# Mutating a minibinder against a YlxR domain

The starting design is an 86-residue helical minibinder that rests mainly on its fourth helix. Its target is a YlxR domain-containing protein from the Terrabacteria group, possibly one domain of the full protein.

Target sequence: MQTKKKISLRKCVVSNQMYPKKELIRVVKTTNDEVLIDSTGKLNGRGAYLRPTLAIWEQAKKNRALERALHMKLSDEFYEELKKEIVEGWD

Starting design: NILRRRKEKVEKLYKTMAQPSPAKQIKIVINILKLIGSKKAIKSADYLTKKLKSMPKDPIERAVLLNEAMEIADKLYDEFEKLVNQ

Predicted starting complex, target first:
Amino acid sequence: MQTKKKISLRKCVVSNQMYPKKELIRVVKTTNDEVLIDSTGKLNGRGAYLRPTLAIWEQAKKNRALERALHMKLSDEFYEELKKEIVEGWD
Amino acid sequence: NILRRRKEKVEKLYKTMAQPSPAKQIKIVINILKLIGSKKAIKSADYLTKKLKSMPKDPIERAVLLNEAMEIADKLYDEFEKLVNQ
């Protein structure tokens, strides 16, 4: 017998597949309608999770999956900020 | 003793969460909350049941709701696990 812990799973809004929460980036629309990359997982608001890969980023930008998930338009500057986080967020 | 049986059932339901259907996954989370059984868990299960009935057909909306449900369940499971381990 093992005291196995549950694995915190979330669904990537782009791929529609479940992954461990630790493997996903959370983007949140706060109650003040600000859009932030939420590294803590604790910010209040409407959240969307996505796999941090360039392929997913490209697909999300093309089909507007994040904008649809958050119910708001996202600036080109935010998409570049997200891309930077993906590239620099480390393997 | 009864808490450990409920914990085992909850963990089994978490393992089935790999299925791809968002509607089924949200129902699994509702069942997890009912097994946890605290006042907060039952209230959350009722809330999610109502949201599921009115759930948009859009897969992205379903994924957002599922992720909200998982956040609720993770927090309440952590509280429940502490109670079991006392």
């Amino acid at each position: 017998m093992q005291t196995k812990k549950k694995i915190s799973l979330r669904k990537c809004v782009v791929s529609n597949q479940m992954y461990p929460k630790k493997e996903l980036i959370r983007v949140v629309k706060t109650t003040n309608d600000e859009v932030l990359i939420d590294s803590t997982g604790k910010l209040n608001g409407r959240g969307a999770y996505l796999r941090p890969t360039l392929a997913i980023w490209e697909q999300a930008k093309k089909n507007r999956a994040l904008e649809r998930a958050l119910h708001m338009k996202l600036s080109d500057e935010f998409y570049e900020e997200l891309k930077k986080e993906i590239v620099e967020g480390w393997d | 003793n009864i808490l450990r049986r409920r914990k085992e059932k909850v963990e089994k339901l978490y393992k089935t969460m790999a299925q791809p259907s968002p509607a089924k996954q949200i129902k699994i989370v509702i069942n997890i909350l009912k097994l946890i059984g605290s006042k907060k868990a039952i209230k959350s299960a009722d809330y999610l049941t109502k949201k599921l009935k009115s759930m948009p057909k859009d897969p992205i909306e379903r994924a957002v709701l599922l992720n909200e449900a998982m956040e609720i369940a993770d927090k309440l499971y952590d509280e429940f696990e502490k109670l079991v381990n006392q």

Binder helix 4 runs from a helical patch on the target (A65, R68, A69), across strand residues (R10, K11, R46, Y49), to a loop carrying K6. This surface is rich in positive charge, which the binder meets with D58, E61, D74 and D78. All structures here are modeled, so read every effect on binding as a prediction, not a measurement.

Each variant adds one binder mutation to the best design so far and is compared with that design.

## I60K

I60, on helix 4, packs against target A65, R68 and A69. Lysine here is predicted to be highly damaging. It reaches the same residues but puts a positive charge beside target R68, so repulsion is a likely cause.

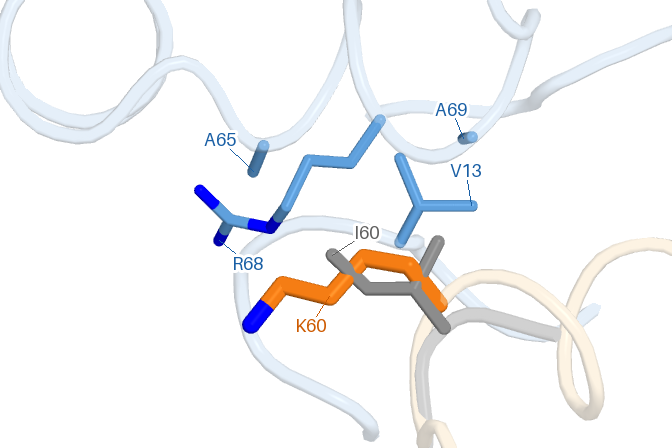
I60K with target V13, A65, R68 and A69; the old side chain is gray, the new one orange and target residues blue. Each close-up shows one of several predicted models, with close polar atoms joined by dashes; the discussion ignores those that don't recur across predictions.

## D78E

D78, far along helix 4, forms a salt bridge with target K6. The prediction for glutamate is severely damaging. The bridge disappears and the binder shifts. Since the charge is unchanged, side-chain length probably matters.

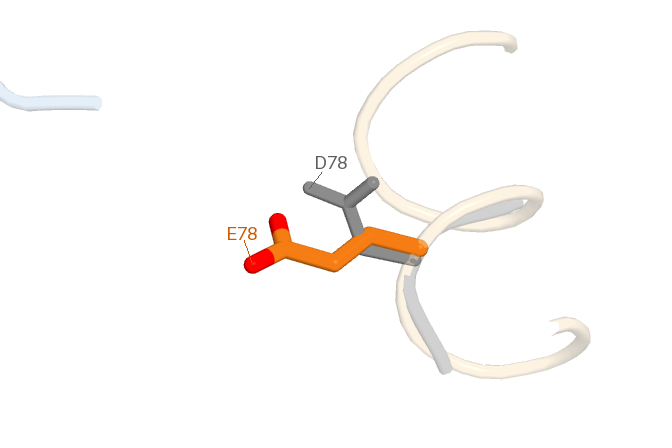
Close-up of the binder's D78E mutation.

## L66R

L66, on helix 4, lies against target K11 and M18. Arginine is predicted to be very damaging, and the binder cannot be placed reliably. A positive group plausibly suits neither the lysine's charge nor the nonpolar methionine.

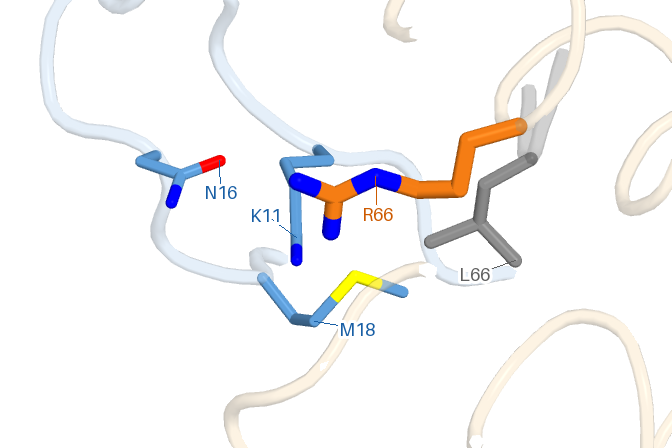
L66R with target K11, N16 and M18.

## M17Y

From a binder loop, M17 touches target L9. Swapping in tyrosine is predicted to be highly damaging. No dependable arrangement emerges; perhaps a rigid ring cannot fit where flexible methionine does.

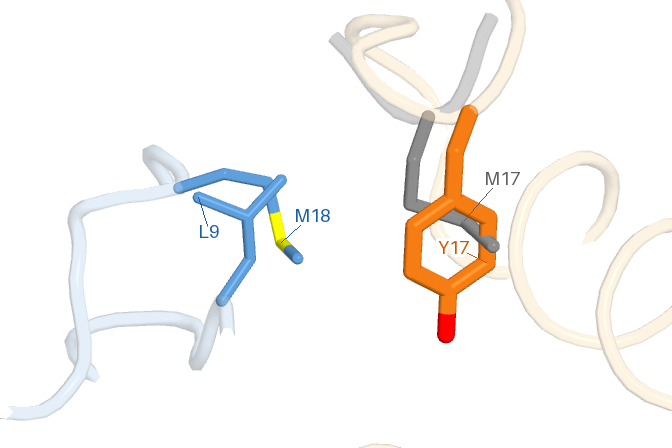
M17Y with target L9 and M18.

## N67F

N67, midway along the helix 4 contact face, touches target R10, K11 and Y49 and hydrogen-bonds to the K11 backbone. Phenylalanine is predicted to be severely damaging, leaving the complex uncertain. Its ring cannot make that hydrogen bond and may crowd the site.

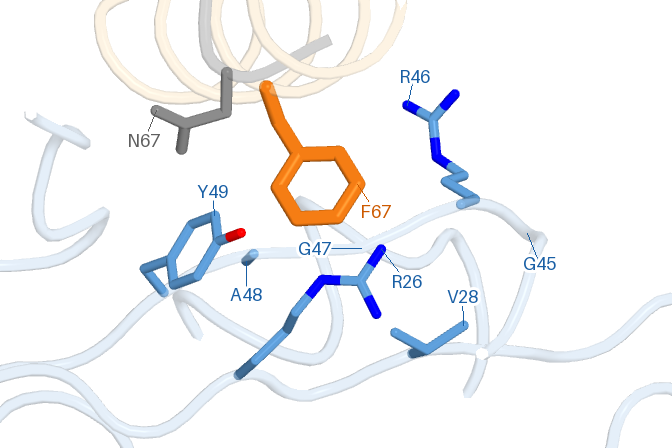
N67F with target residues including R26, R46, G47 and Y49.

## M70L

M70, one turn further along, rests on target L9 and R10. Leucine is predicted to be advantageous, and this variant becomes the best design so far.

L70 keeps only the R10 contact. Elsewhere, binder E61 now packs against target H71 and binder E71 against target Y49, while binder Q25 lets go of target K11 and M18. The shorter, branched side chain may let helix 4 settle more favorably.

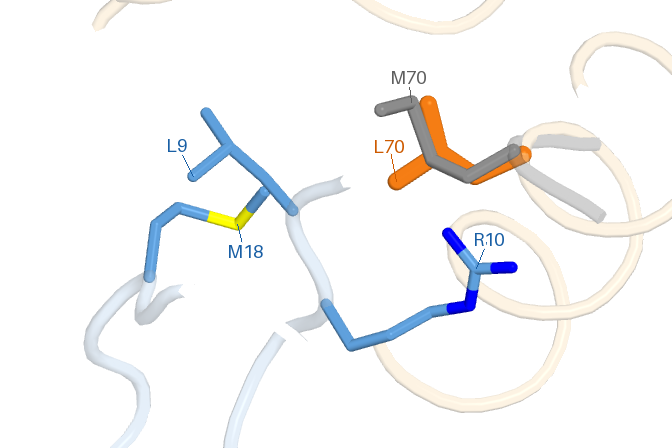
M70L with target L9, R10 and M18.

## D58Y

D58, in the loop before helix 4, makes a salt bridge with target R68. Tyrosine is predicted to be very damaging, and the binder's position becomes unclear. Losing the charge pair probably loosens this end of the interface.

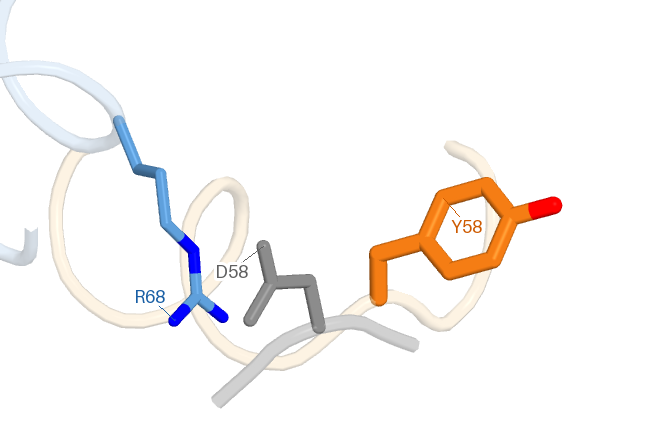
D58Y with target R68.

## E81L

E81, late in helix 4, has no stable target contact. The prediction for leucine is highly damaging. L81 has no partner either, but the binder shifts: its E11, L66 and Y77 lose their packing against target K4, K11 and K6, respectively. Local contacts do not explain why.

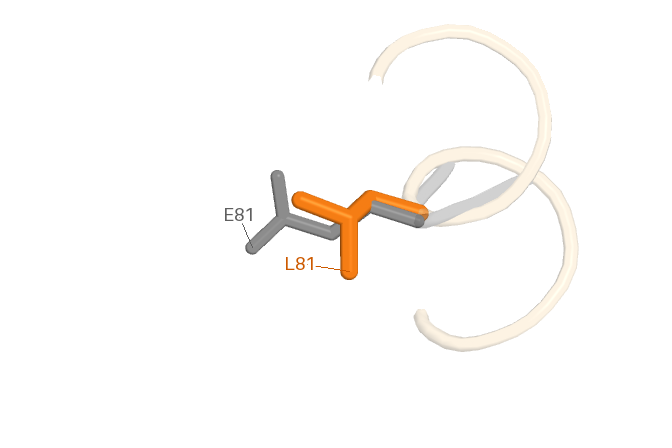
Close-up of the binder's E81L mutation.

## N67T

Threonine replaces the asparagine that touches target R10, K11 and Y49 and bonds to the K11 backbone. This is predicted to be damaging. T67 retains only Y49, and binder E71 stops packing against that ring. Threonine is polar, but seems too short to reach the backbone.

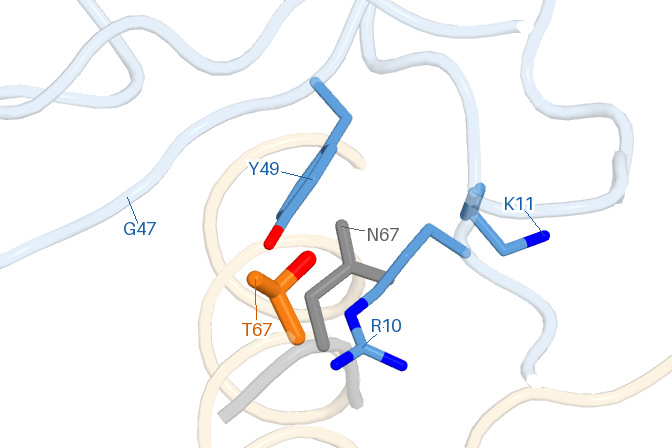
N67T with target R10, K11, G47 and Y49.

## E11K

In the best design so far, E11 on helix 1 leans against target K4. Reversing its charge is predicted to be severely damaging, with no reliable placement of the binder. The target's lysine-rich N-terminus likely repels another lysine.

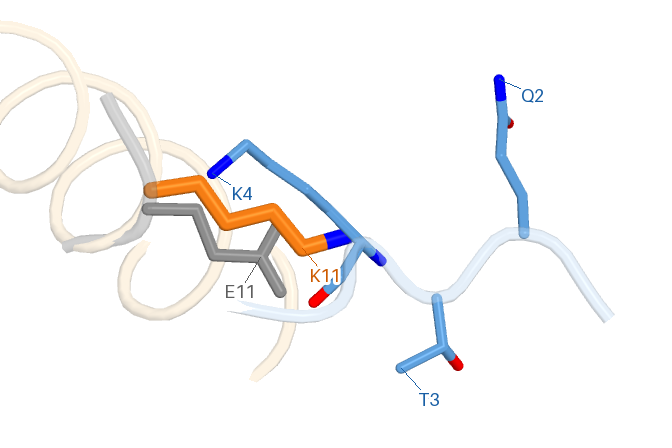
E11K with target Q2, T3 and K4.

## A63G

A63, on helix 4, sets its methyl group against target K11. Glycine is predicted to be tolerated, with essentially no change, and is not carried forward. It only grazes that lysine, suggesting the methyl contributes little.

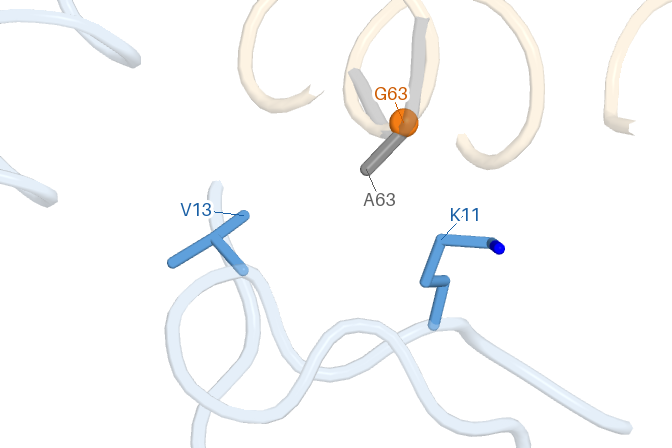
A63G with target K11 and V13.

## Y77W

Y77, on helix 4, lies against target K6. Tryptophan is predicted to be very damaging. The modeled complex is uncertain, and the larger ring may simply not fit there.

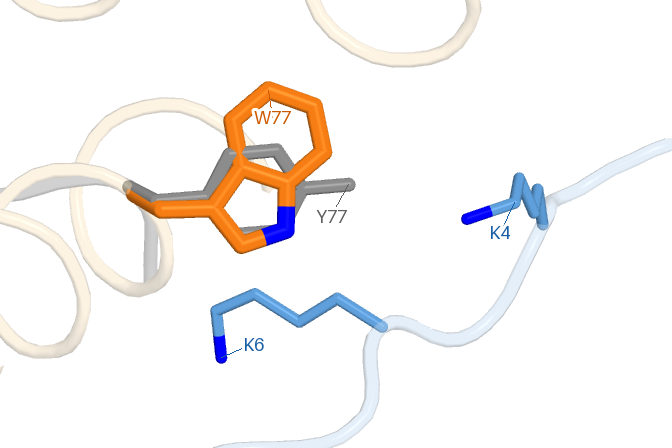
Y77W with target K4 and K6.

## K7L

K7, on helix 1, only brushes target T3 and K4. This mutation is predicted to be advantageous and joins M70L in the best design so far.

L7 makes no lasting target contact, and binder E11 no longer packs against target K4, so direct packing does not explain the gain. Removing a positive charge near the target's lysines may ease repulsion, or leucine may stabilize the binder's helix.

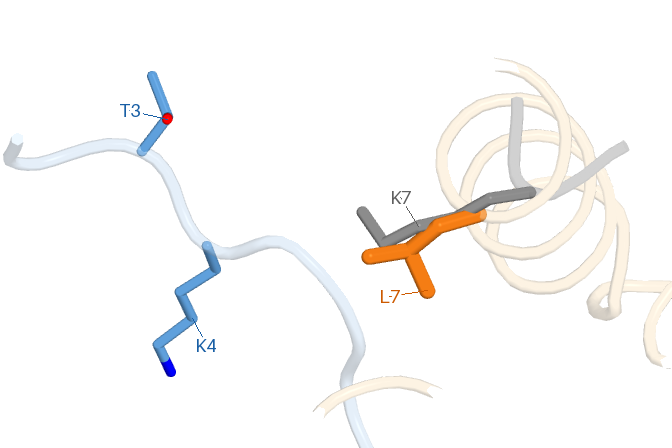
K7L with target T3 and K4.

## Y77Q

Glutamine replaces the ring that lies against target K6. The exchange is predicted to be highly damaging. Q77 hydrogen-bonds to K6, but binder Y14 loses contact with that lysine, and binder D58 loses its bridge to target R68. A hydrogen bond apparently cannot replace tyrosine's broad packing surface.

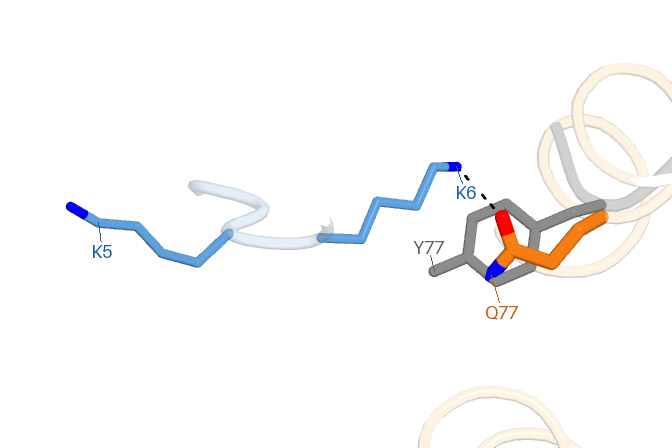
Y77Q with target K5 and K6.

## Y14Q

Y14, on helix 1, is the other tyrosine against target K6. Glutamine here is predicted to be damaging. It scarcely reaches the lysine, suggesting that this ring also supports the lysine's hydrocarbon chain.

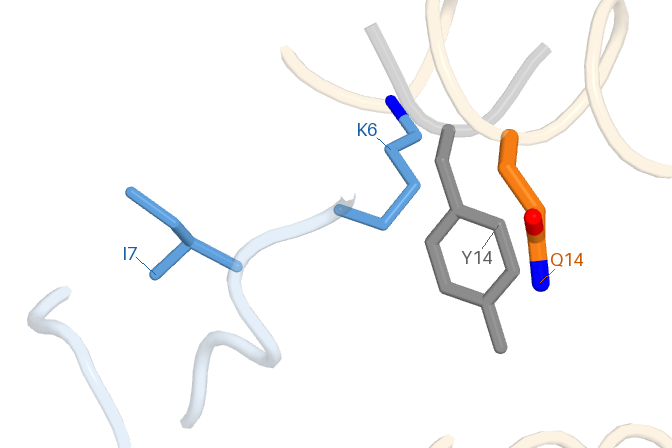
Y14Q with target K6 and I7.

## N67D

Aspartate has nearly the shape of N67, which bonds to the target's K11 backbone. It is predicted to be severely damaging, and no trustworthy arrangement results. Despite the positive target residues nearby, the site probably needs the amide's hydrogen-bond donor, which aspartate lacks.

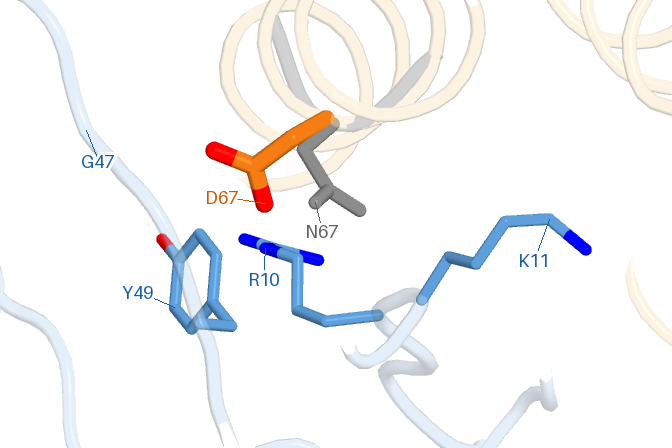
N67D with target R10, K11, G47 and Y49.

## E71W

E71, on helix 4, now forms a salt bridge with target R26 and both packs against and hydrogen-bonds to target Y49. Tryptophan is predicted to be tolerated, an effectively neutral change that is not kept. W71 instead bonds to the backbone of target G41 and touches target K42, which may offset the lost contacts.

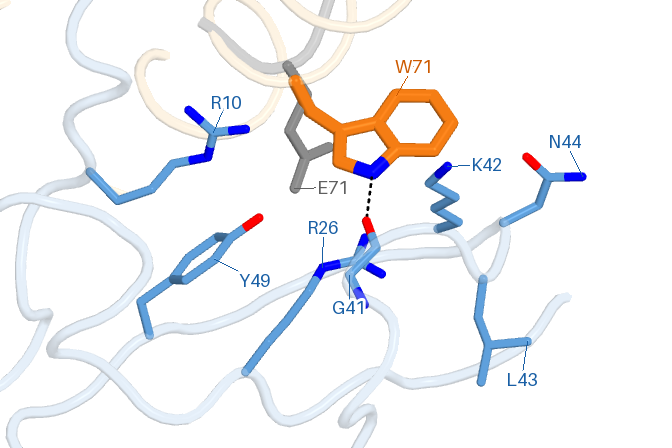
E71W with target residues including R26, G41, K42 and Y49.

## Q19L

Q19 sits in a binder loop with no steady partner on the target. The prediction for leucine is damaging. L19 has no partner either. Binder Q25 regains target K11 and M18, while binder D58 loses its bridge to target R68 and binder E61 its packing against target H71. The effect seems indirect, perhaps through the loop's shape.

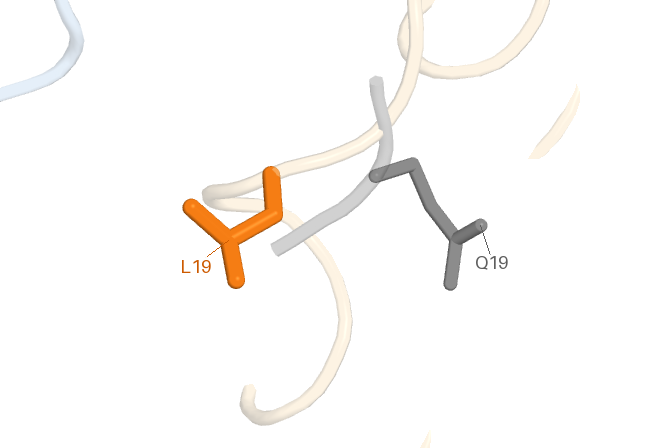
Close-up of the binder's Q19L mutation.

## E61Q

E61, early in helix 4, forms a salt bridge with target R46 and hydrogen-bonds to and packs against target H71. Its neutral counterpart is predicted to be very damaging. Q61 hydrogen-bonds to target R46, H71 and the R68 backbone and still packs against H71, so the missing charge is the likely cause.

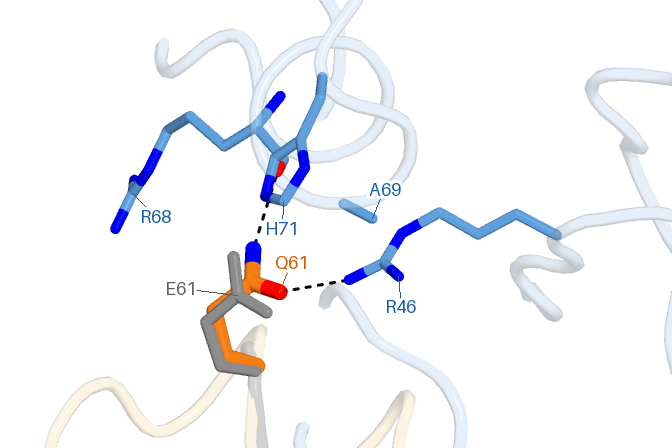
E61Q with target R46, R68, A69 and H71.

## The design with K7L and M70L

The best design overall carries K7L and M70L. Together they are predicted to be strongly advantageous over the start, and the interface is modeled with confidence.

Final design: NILRRRLEKVEKLYKTMAQPSPAKQIKIVINILKLIGSKKAIKSADYLTKKLKSMPKDPIERAVLLNEALEIADKLYDEFEKLVNQ

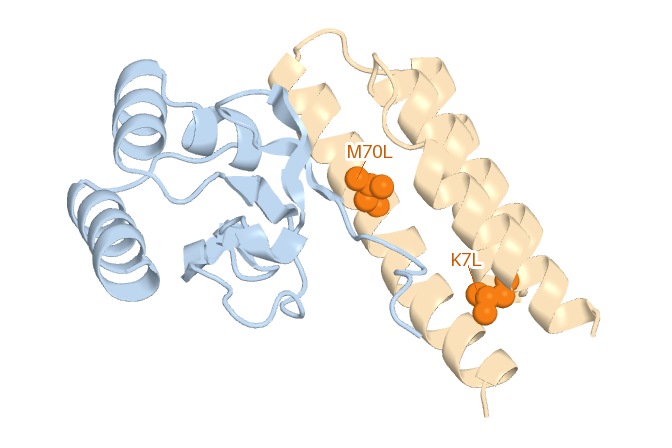
The final complex, with the target pale blue, the binder pale orange and the K7L and M70L side chains as orange spheres.

## What this target wants

The predictions favor a binder whose helix 4 and preceding loop meet the target's positive charges with well-placed acids: D58 for target R68, E61 for target R46, and aspartate over glutamate at 78. Binder D74 bridges target K6 and R10, though no variant tests it. At the center, binder position 67 favors asparagine, probably for its hydrogen bond to the target backbone.

Around these, the predictions favor nonpolar side chains at binder I60, L66, L70 and M17, and tyrosines at 14 and 77 against target K6. On the binder's periphery, they prefer leucine to lysine at 7 and favor keeping E11, Q19 and E81. Positions 63 and 71 show some latitude.

They argue against adding positive charge at binder positions 11, 60 or 66, putting bulkier rings at 17, 58, 67 or 77, and trading E61's salt bridge or Y77's packing for neutral hydrogen bonds.